The starting design is a 92-residue minibinder directed at an aminoglycoside phosphotransferase domain-containing protein from Deinococcus ruber.

Target sequence: MPCHEHTLRRALLELDVVARTHARIAEHAPVIRQRLQSMAAQLEPRTAYRMIHGELGPEHILIPAGTTAPSFIDLDGAHYFDVEAEHALLTVRFGDDLYTQFLTRADLELDPARMAFYRLALYVSFVYAGSQFLASGYPDREWAEGLFDYNLKQVMAAIQIPFS

Starting binder sequence: MRKIYITLRNDKKKLKVKVDIIYDPDVEDYLYTFTLYIIPLDDPDGKAYPVNGLAYLPPDASFDKLVSIAKSKLGLFFGNKNDFKLLEVSED

Co-folded model of the target and the binder:
């Protein structure tokens, strides 16, 4: 099964869970589902995969100012996957400005359609995680609310529905 | 079916994490389901806060691989995945 089909299946499962517990998401779930499916349908199966970290964030990539890249050498979780999935995570975690600085050091050709798909799937996954932290009563409620609300705003922007 | 249990500790974040991992090829081949029970060590009640995760891996994924993935998922949430130290791993 191609990597983007695994990602689609995961994102749709996560969406179904949050839609059952959040009326705002239930209202828009058909549109979110259709957008994910339409984006995935435009992608060709990848014939060559590359090793990715899979969980990169700002805490894993220290800006080199006398710092080595030990967050890049933690390859125990690394696996062969679609390279655009890792770069979508980088854009979500770093923001466009810092990601652009990182990209100038990488010699990679990235497919914008794959990038957009993996970004939306990541936003859905973080909405799912935030929902679970909130449902469990996690002590840092403001952090959990922030995780849920920010990523839901990104999902709604990606399907062009204003978030109120 | 595989059932794997991992215990991790992060002294800087004051967290213990128990991870239950289930792989059932009759449900979905290659799909491992993670339940990460996050236990703040400064909570006198010792409550666990579950968060679910997923990973596609070979049916014979090693303990080292599963532990690394659990640490990476926690790093996505809390930062600094290498601060999560393995205390125990076992399989039923």
């Amino acid at each position: 099964m191609p990597c983007h089909e695994h990602t689609l299946r995961r994102a749709l499962l996560e969406l179904d869970v949050v839609a059952r517990t959040h009326a705002r998401i239930a209202e828009h779930a058909p549109v979110i589902r259709q957008r994910l499916q339409s984006m995935a349908a435009q992608l060709e199966p990848r014939t060559a995969y590359r090793m990715i970290h899979g969980e990169l964030g700002p805490e894993h990539i220290l800006i080199p100012a006398g710092t080595t890249a030990p967050s890049f050498i933690d390859l125990d979780g690394a696996h062969y996957f679609d390279v655009e999935a890792e770069h979508a995570l980088l854009t979500v975690r770093f923001g466009d400005d810092l990601y652009t600085q990182f990209l100038t050091r990488a010699d990679l050709e990235l497919d914008p359609a794959r990038m957009a798909f993996y970004r939306l799937a990541l936003y859905v996954s973080f909405v799912y995680a935030g929902s679970q932290f909130l449902a469990s009563g996690y002590p840092d409620r403001e952090w959990a609310e922030g995780l849920f609300d920010y990523n839901l705003k990104q999902v709604m922007a990606a399907i062009q529905i204003p978030f109120s | 079916m595989r059932k794997i249990y991992i215990t991790l500790r992060n002294d800087k974040k004051k967290l213990k994490v128990k991870v239950d991992i289930i792989y059932d090829p009759d449900v979905e081949d290659y799909l491992y389901t993670f339940t990460l029970y996050i236990i703040p060590l400064d909570d006198p009640d010792g409550k666990a806060y579950p968060v679910n995760g997923l990973a596609y891996l070979p049916p014979d994924a090693s303990f080292d691989k599963l532990v690394s993935i659990a640490k990476s998922k926690l790093g996505l949430f809390f930062g600094n995945k290498n601060d999560f130290k393995l205390l125990e791993v076992s399989e039923d």

Every structure and change in binding described here is a computational prediction, not a measurement.

The binder meets the target mainly through strand 4 and helix 1. Along the strand, Y49 and P50 lie against the target's S136–P139 segment, N52 hydrogen-bonds to target Q132, and L54 and Y56 rest on target R10 and H6, respectively. Binder residues I38, V51, F77 and F78 gather around target F133, while L76 meets target L89. Each variant makes one swap in the incumbent, the best design up to that point, and swaps always refer to binder positions.

## Variant 1: E28Y

E28, in a binder loop, forms a salt bridge with target R9. The E28Y variant is predicted to bind far less avidly than the incumbent and is dropped. It cannot be placed on the target with confidence, so the tyrosine's contacts are unknown. A plausible cause is that a bulky neutral ring cannot replace the carboxylate's attraction to arginine.

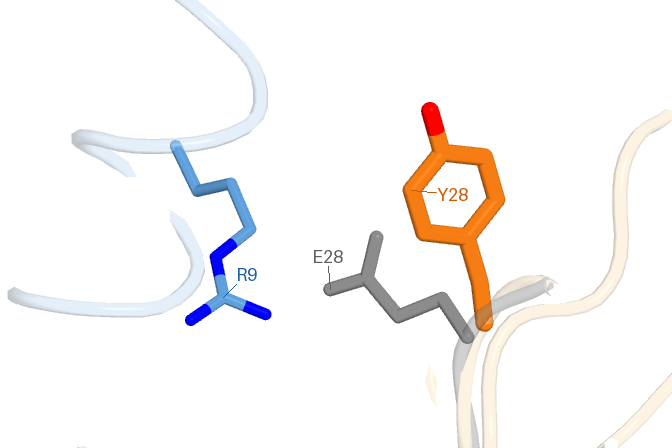
E28Y is laid onto the earlier design's pose near target R9, with the old side chain in gray, the new one in orange and the target residue in blue. These views use one predicted model apiece and draw its polar contacts as dashes; the text follows the consensus of the predictions, so the two can differ.

## Variant 2: Y56E

Y56, on binder strand 4, rests against target H6. Swapped into the incumbent, Y56E impairs predicted binding and is not kept. The pose shifts, the glutamate lies against target R9 in a salt bridge, and binder N82 picks up contacts with target D74 and D76. These gains apparently do not repay the loss of a broad aromatic surface against the target helix.

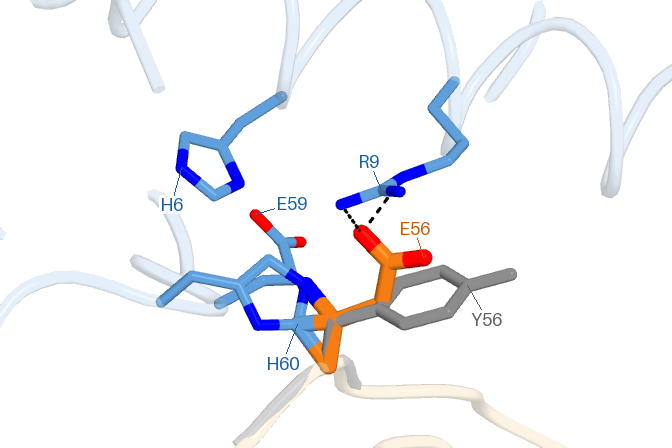
Y56E is shown with target H6, R9, E59 and H60, the old binder laid onto the new pose.

## Variant 3: P40L

P40, on binder strand 3, has no consistent contact with the target. Judged against the incumbent, the P40L variant's modelled hold is firmer, and it becomes the new incumbent. The leucine reaches target P139, and in a shifted pose binder N82 hydrogen-bonds to target D74. The longer nonpolar side chain probably extends the interface onto the proline ring, though freeing the binder strand of its own proline may also help.

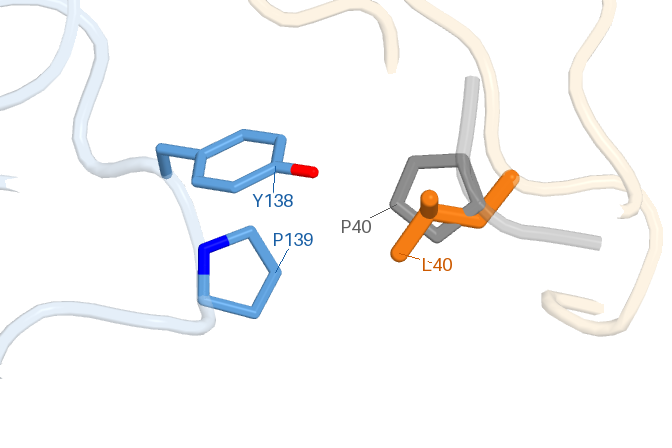
P40L is shown beside target Y138 and P139.

## Variant 4: I38T

I38, also on strand 3, belongs to the binder's cluster around target F133. If I38T were made, binding would be expected to suffer severely, so isoleucine stays. The threonine only grazes target Y138, and binder P50 leaves target S136, although N52 gains a backbone hydrogen bond to target Q132. Threonine keeps isoleucine's branching but is shorter and polar, which likely leaves the target's F133 ring poorly covered.

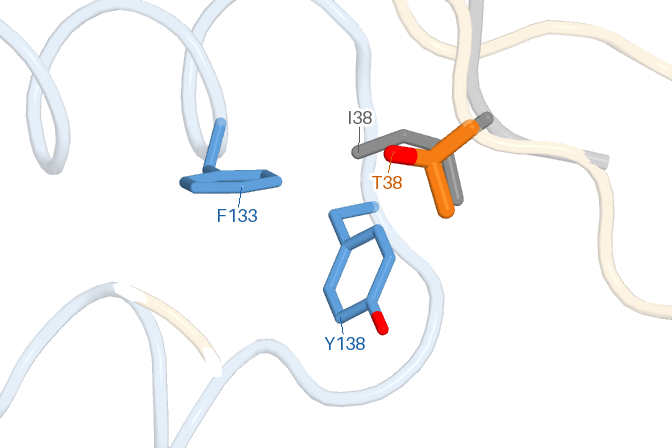
I38T is shown with target F133 and Y138.

## Variant 5: Y49H

Y49, on binder strand 4, spans target S136, G137, Y138 and P139. Once Y49H is introduced, the computed interaction weakens sharply, and the swap is rejected. No reliable binding pose emerges. Histidine's smaller, more polar ring may be unable to cover this stretch of the target as tyrosine does.

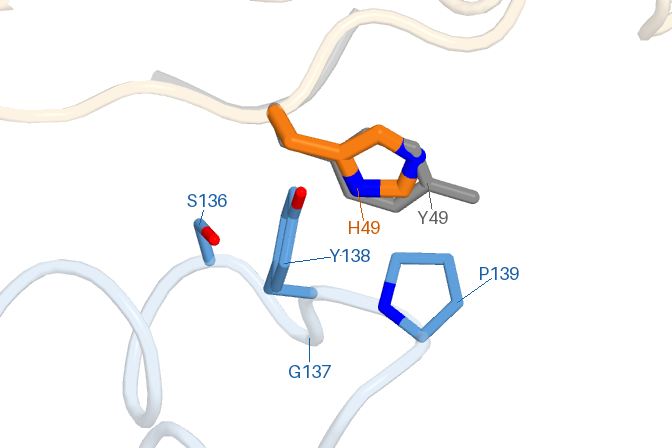
Y49H is laid onto the earlier design's pose beside target S136, G137, Y138 and P139.

## Variant 6: K81E

Binder loop residue K81 hydrogen-bonds to the backbone of target H53 and lies against target E55, to which its own backbone also bonds. In the prediction, K81E seems binding-neutral, and the incumbent stands. The glutamate hydrogen-bonds to target H53 and H60 and, through its backbone, to target E59, whose like charge is now close. The new bonds may simply offset the lost contacts and the repulsion.

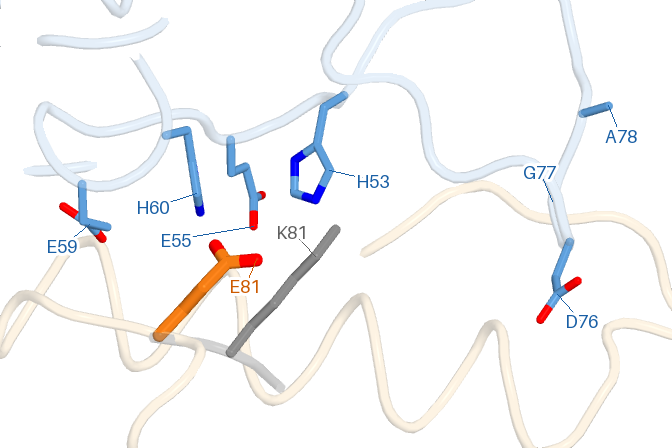
K81E is shown among target residues including H53, E55, E59 and H60.

## Variant 7: S68K

S68, on binder helix 1, only brushes target G77. The S68K variant is expected to bind about as well as the incumbent and is not adopted. The lysine finds no lasting partner, and as the pose shifts, binder K81 no longer lies against target E55 and N82 loses its hydrogen bond to target D74. Those peripheral contacts therefore seem to contribute little.

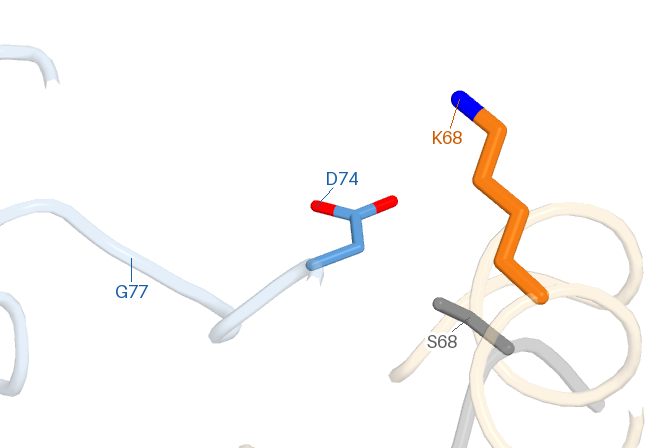
S68K is shown near target D74 and G77.

## Variant 8: P58S

P58 sits in a binder loop with no regular target contact. Swapped into the incumbent, P58S does not appreciably alter predicted binding, and proline is retained. Serine likewise stays clear of the target, which suggests that the interface does not depend on proline's rigidity here.

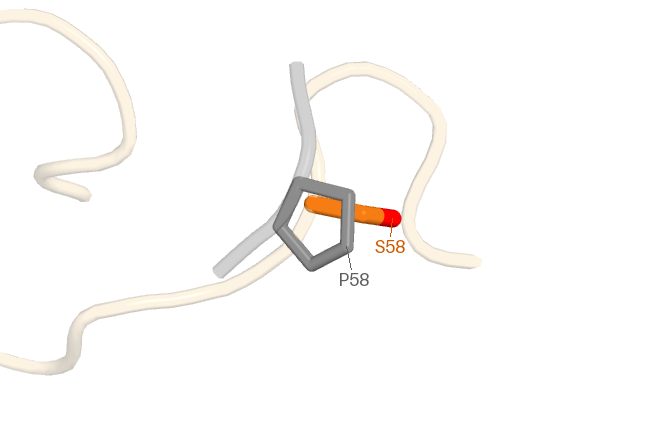
P58S is shown with no target residue near enough to draw.

## Variant 9: G79H

G79, in the loop after binder helix 1, makes glancing contact with target E59. The G79H variant's computed hold is neither firmer nor looser than the incumbent's, so glycine remains. The histidine hydrogen-bonds to target R93, and binder F77 gains contact with target W143. The contacts do not explain why these additions bring no benefit.

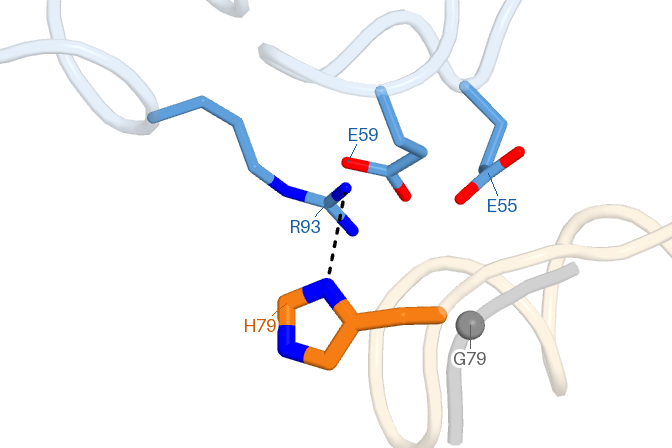
G79H is shown with target E55, E59 and R93.

## Variant 10: S68R

S68R replaces the helix 1 serine that skims target G77. If this swap were made, binding would be expected to stay much the same, and the incumbent is unchanged. The arginine just reaches target D74, the pose shifts, and binder K81 and N82 lose the same contacts as with S68K. Neither long, positive side chain seems to find a useful partner from this position.

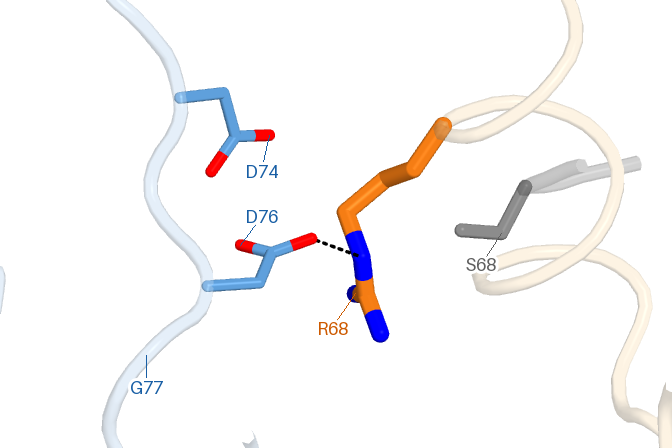
S68R is shown near target D74, D76 and G77.

## Variant 11: K81H

K81H removes the loop lysine that engages target H53 and E55. Once it is introduced, the modelled interaction persists essentially unaltered, and the swap is not carried forward. The histidine makes only faint contact with target D74, and binder N82 loses its hydrogen bond to that residue. With lysine, glutamate and histidine faring alike, position 81 probably carries little of the interface.

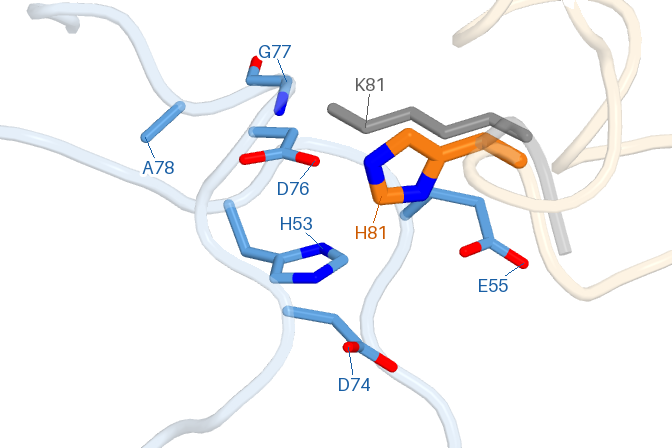
K81H is shown among target residues including H53, E55 and D74.

## Variant 12: Y56E

Y56E is now made in the incumbent carrying L40, where the binder's tyrosine lies across target H6, R9 and R10. In the prediction, the swap seems to hurt binding badly, and it is discarded. The glutamate still touches target H6 and hydrogen-bonds to the backbone of target T7, but it contacts neither arginine, while binder E28 settles against target R9. The penalty may exceed that in variant 2 because the ring covers more of the helix in this pose. In neither setting does a negative charge make up for it, despite the positive residues nearby.

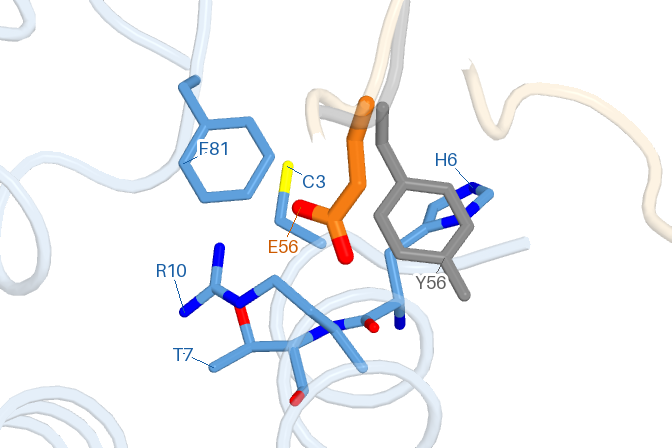
Y56E is shown with target residues including H6, T7 and R10, the old binder laid onto the new pose.

## Variant 13: K65D

K65, on binder helix 1, lightly touches the target's H79. The K65D variant is predicted to bind about as avidly as the incumbent, which stays in place. Aspartate makes the same marginal contact. Tolerance of a charge reversal suggests that this position lies at the fringe of the site.

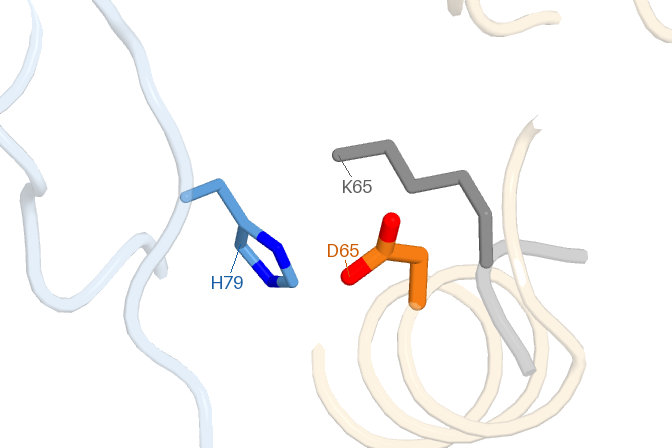
K65D is shown beside target H79.

## Variant 14: Y49S

Y49S removes the strand 4 ring that covers target S136 through P139. Placed in the incumbent, the change greatly impairs computed binding and is rejected. As with histidine, the binder's placement is too uncertain to assign contacts. Serine retains a hydroxyl and histidine a ring, yet neither suffices, so tyrosine's large aromatic surface is probably what matters.

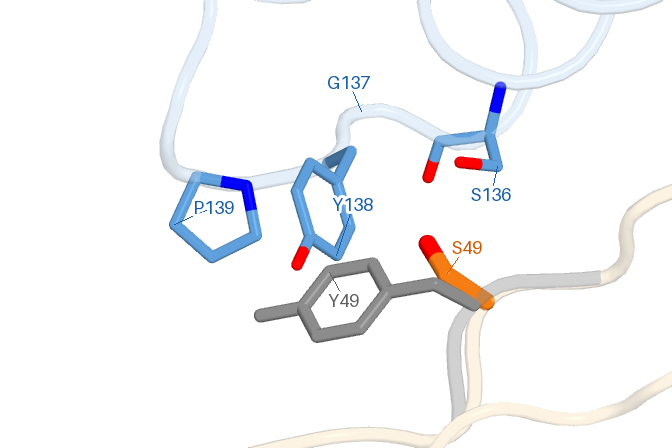
Y49S is laid onto the earlier design's pose next to target S136, G137, Y138 and P139.

## Variant 15: F78N

F78, on binder helix 1, nestles against target F133 and Y138. Judged against the incumbent, the F78N variant's predicted hold is looser, and phenylalanine is kept. The asparagine merely skims target Y138 and W143. Elsewhere, binder P50 parts from target S136, while binder F77 meets target W143 and binder N52 adds a backbone hydrogen bond to target Q132. A small polar amide is likely a poor substitute for a ring among the target's aromatic side chains.

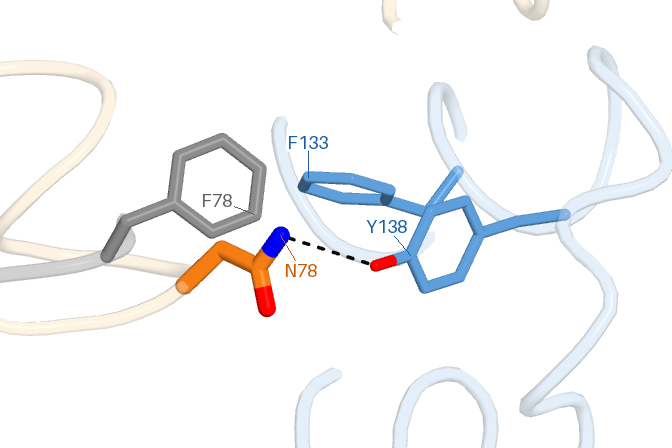
F78N is shown with target F133 and Y138.

## Variant 16: V51P

V51, on binder strand 4, sits against target Q132 and F133. If V51P were made, binding would be expected to be heavily compromised, so valine stays. The variant yields no dependable pose. Proline lacks a backbone amide hydrogen and restricts the chain's geometry, so it may distort the strand that presents Y49, N52 and Y56 to the target.

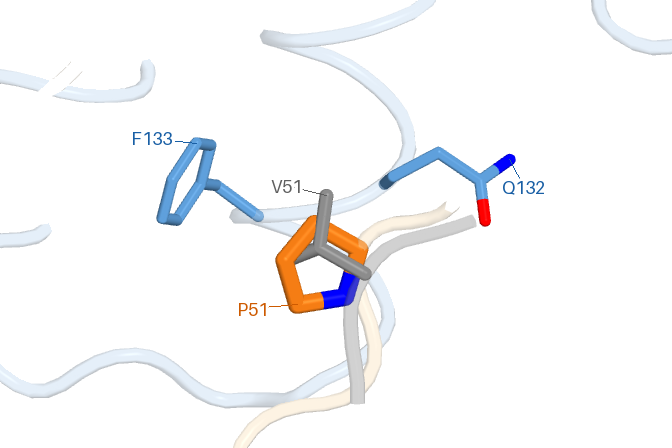
V51P is laid onto the earlier design's pose near target Q132 and F133.

## Variant 17: G53M

G53, on binder strand 4, is in marginal contact with target Y128. Once G53M is introduced, the predicted interaction strengthens, and this variant becomes the incumbent. The methionine itself still only grazes target Y128. The pose shifts, however, bringing binder L76 against target R93 and binder F77 against target W143, while K81 ceases to rest on target E55. The benefit may thus be indirect: replacing a flexible glycine could steady the strand or seat helix 1 more closely.

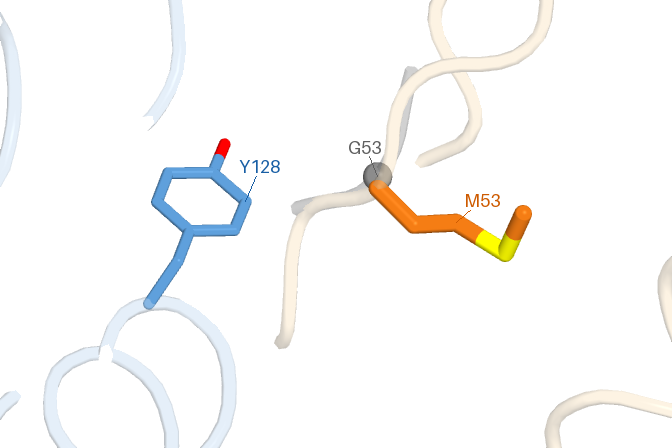
G53M is shown beside target Y128.

## The resulting design

The best design overall carries P40L and G53M. It has a confidently modelled interface and is predicted to bind far better than the starting design.

Final binder sequence: MRKIYITLRNDKKKLKVKVDIIYDPDVEDYLYTFTLYIILLDDPDGKAYPVNMLAYLPPDASFDKLVSIAKSKLGLFFGNKNDFKLLEVSED

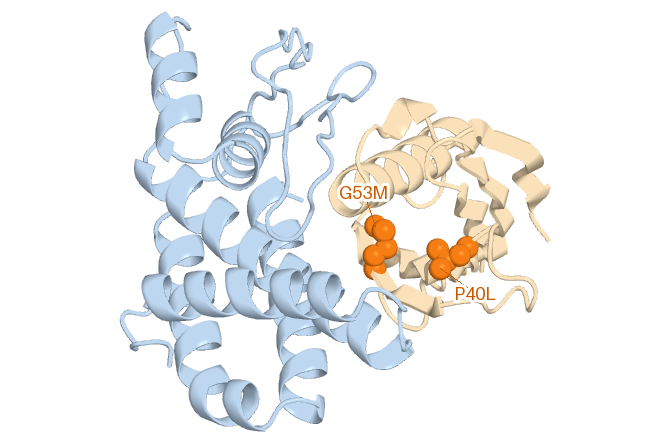
The whole final complex is shown with the target in pale blue, the binder in pale orange and the side chains changed by P40L and G53M as orange spheres.

## What the target wants from a binder

The predictions favor nonpolar coverage of target F133 and the adjoining S136–P139 segment. On the binder, this means isoleucine at 38, leucine at 40, large aromatic rings at 49 and 78, and a strand-compatible residue such as valine at 51. Binder N52, L54, L76 and F77 complete much of the surface, although no swap tests them. Methionine is favored over glycine at 53, apparently for an indirect reason.

Against the target helix bearing H6, R9 and R10, the predictions prefer tyrosine to glutamate at binder position 56. They prefer the reverse at 28 in the starting design, although that salt bridge is not among the final contacts.

The swaps tried at binder positions 58, 65, 68, 79 and 81 make little predicted difference, even when they add hydrogen bonds. What the predictions disfavor is a proline at 51, and smaller, more polar side chains in place of the binder's I38, Y49, Y56 or F78.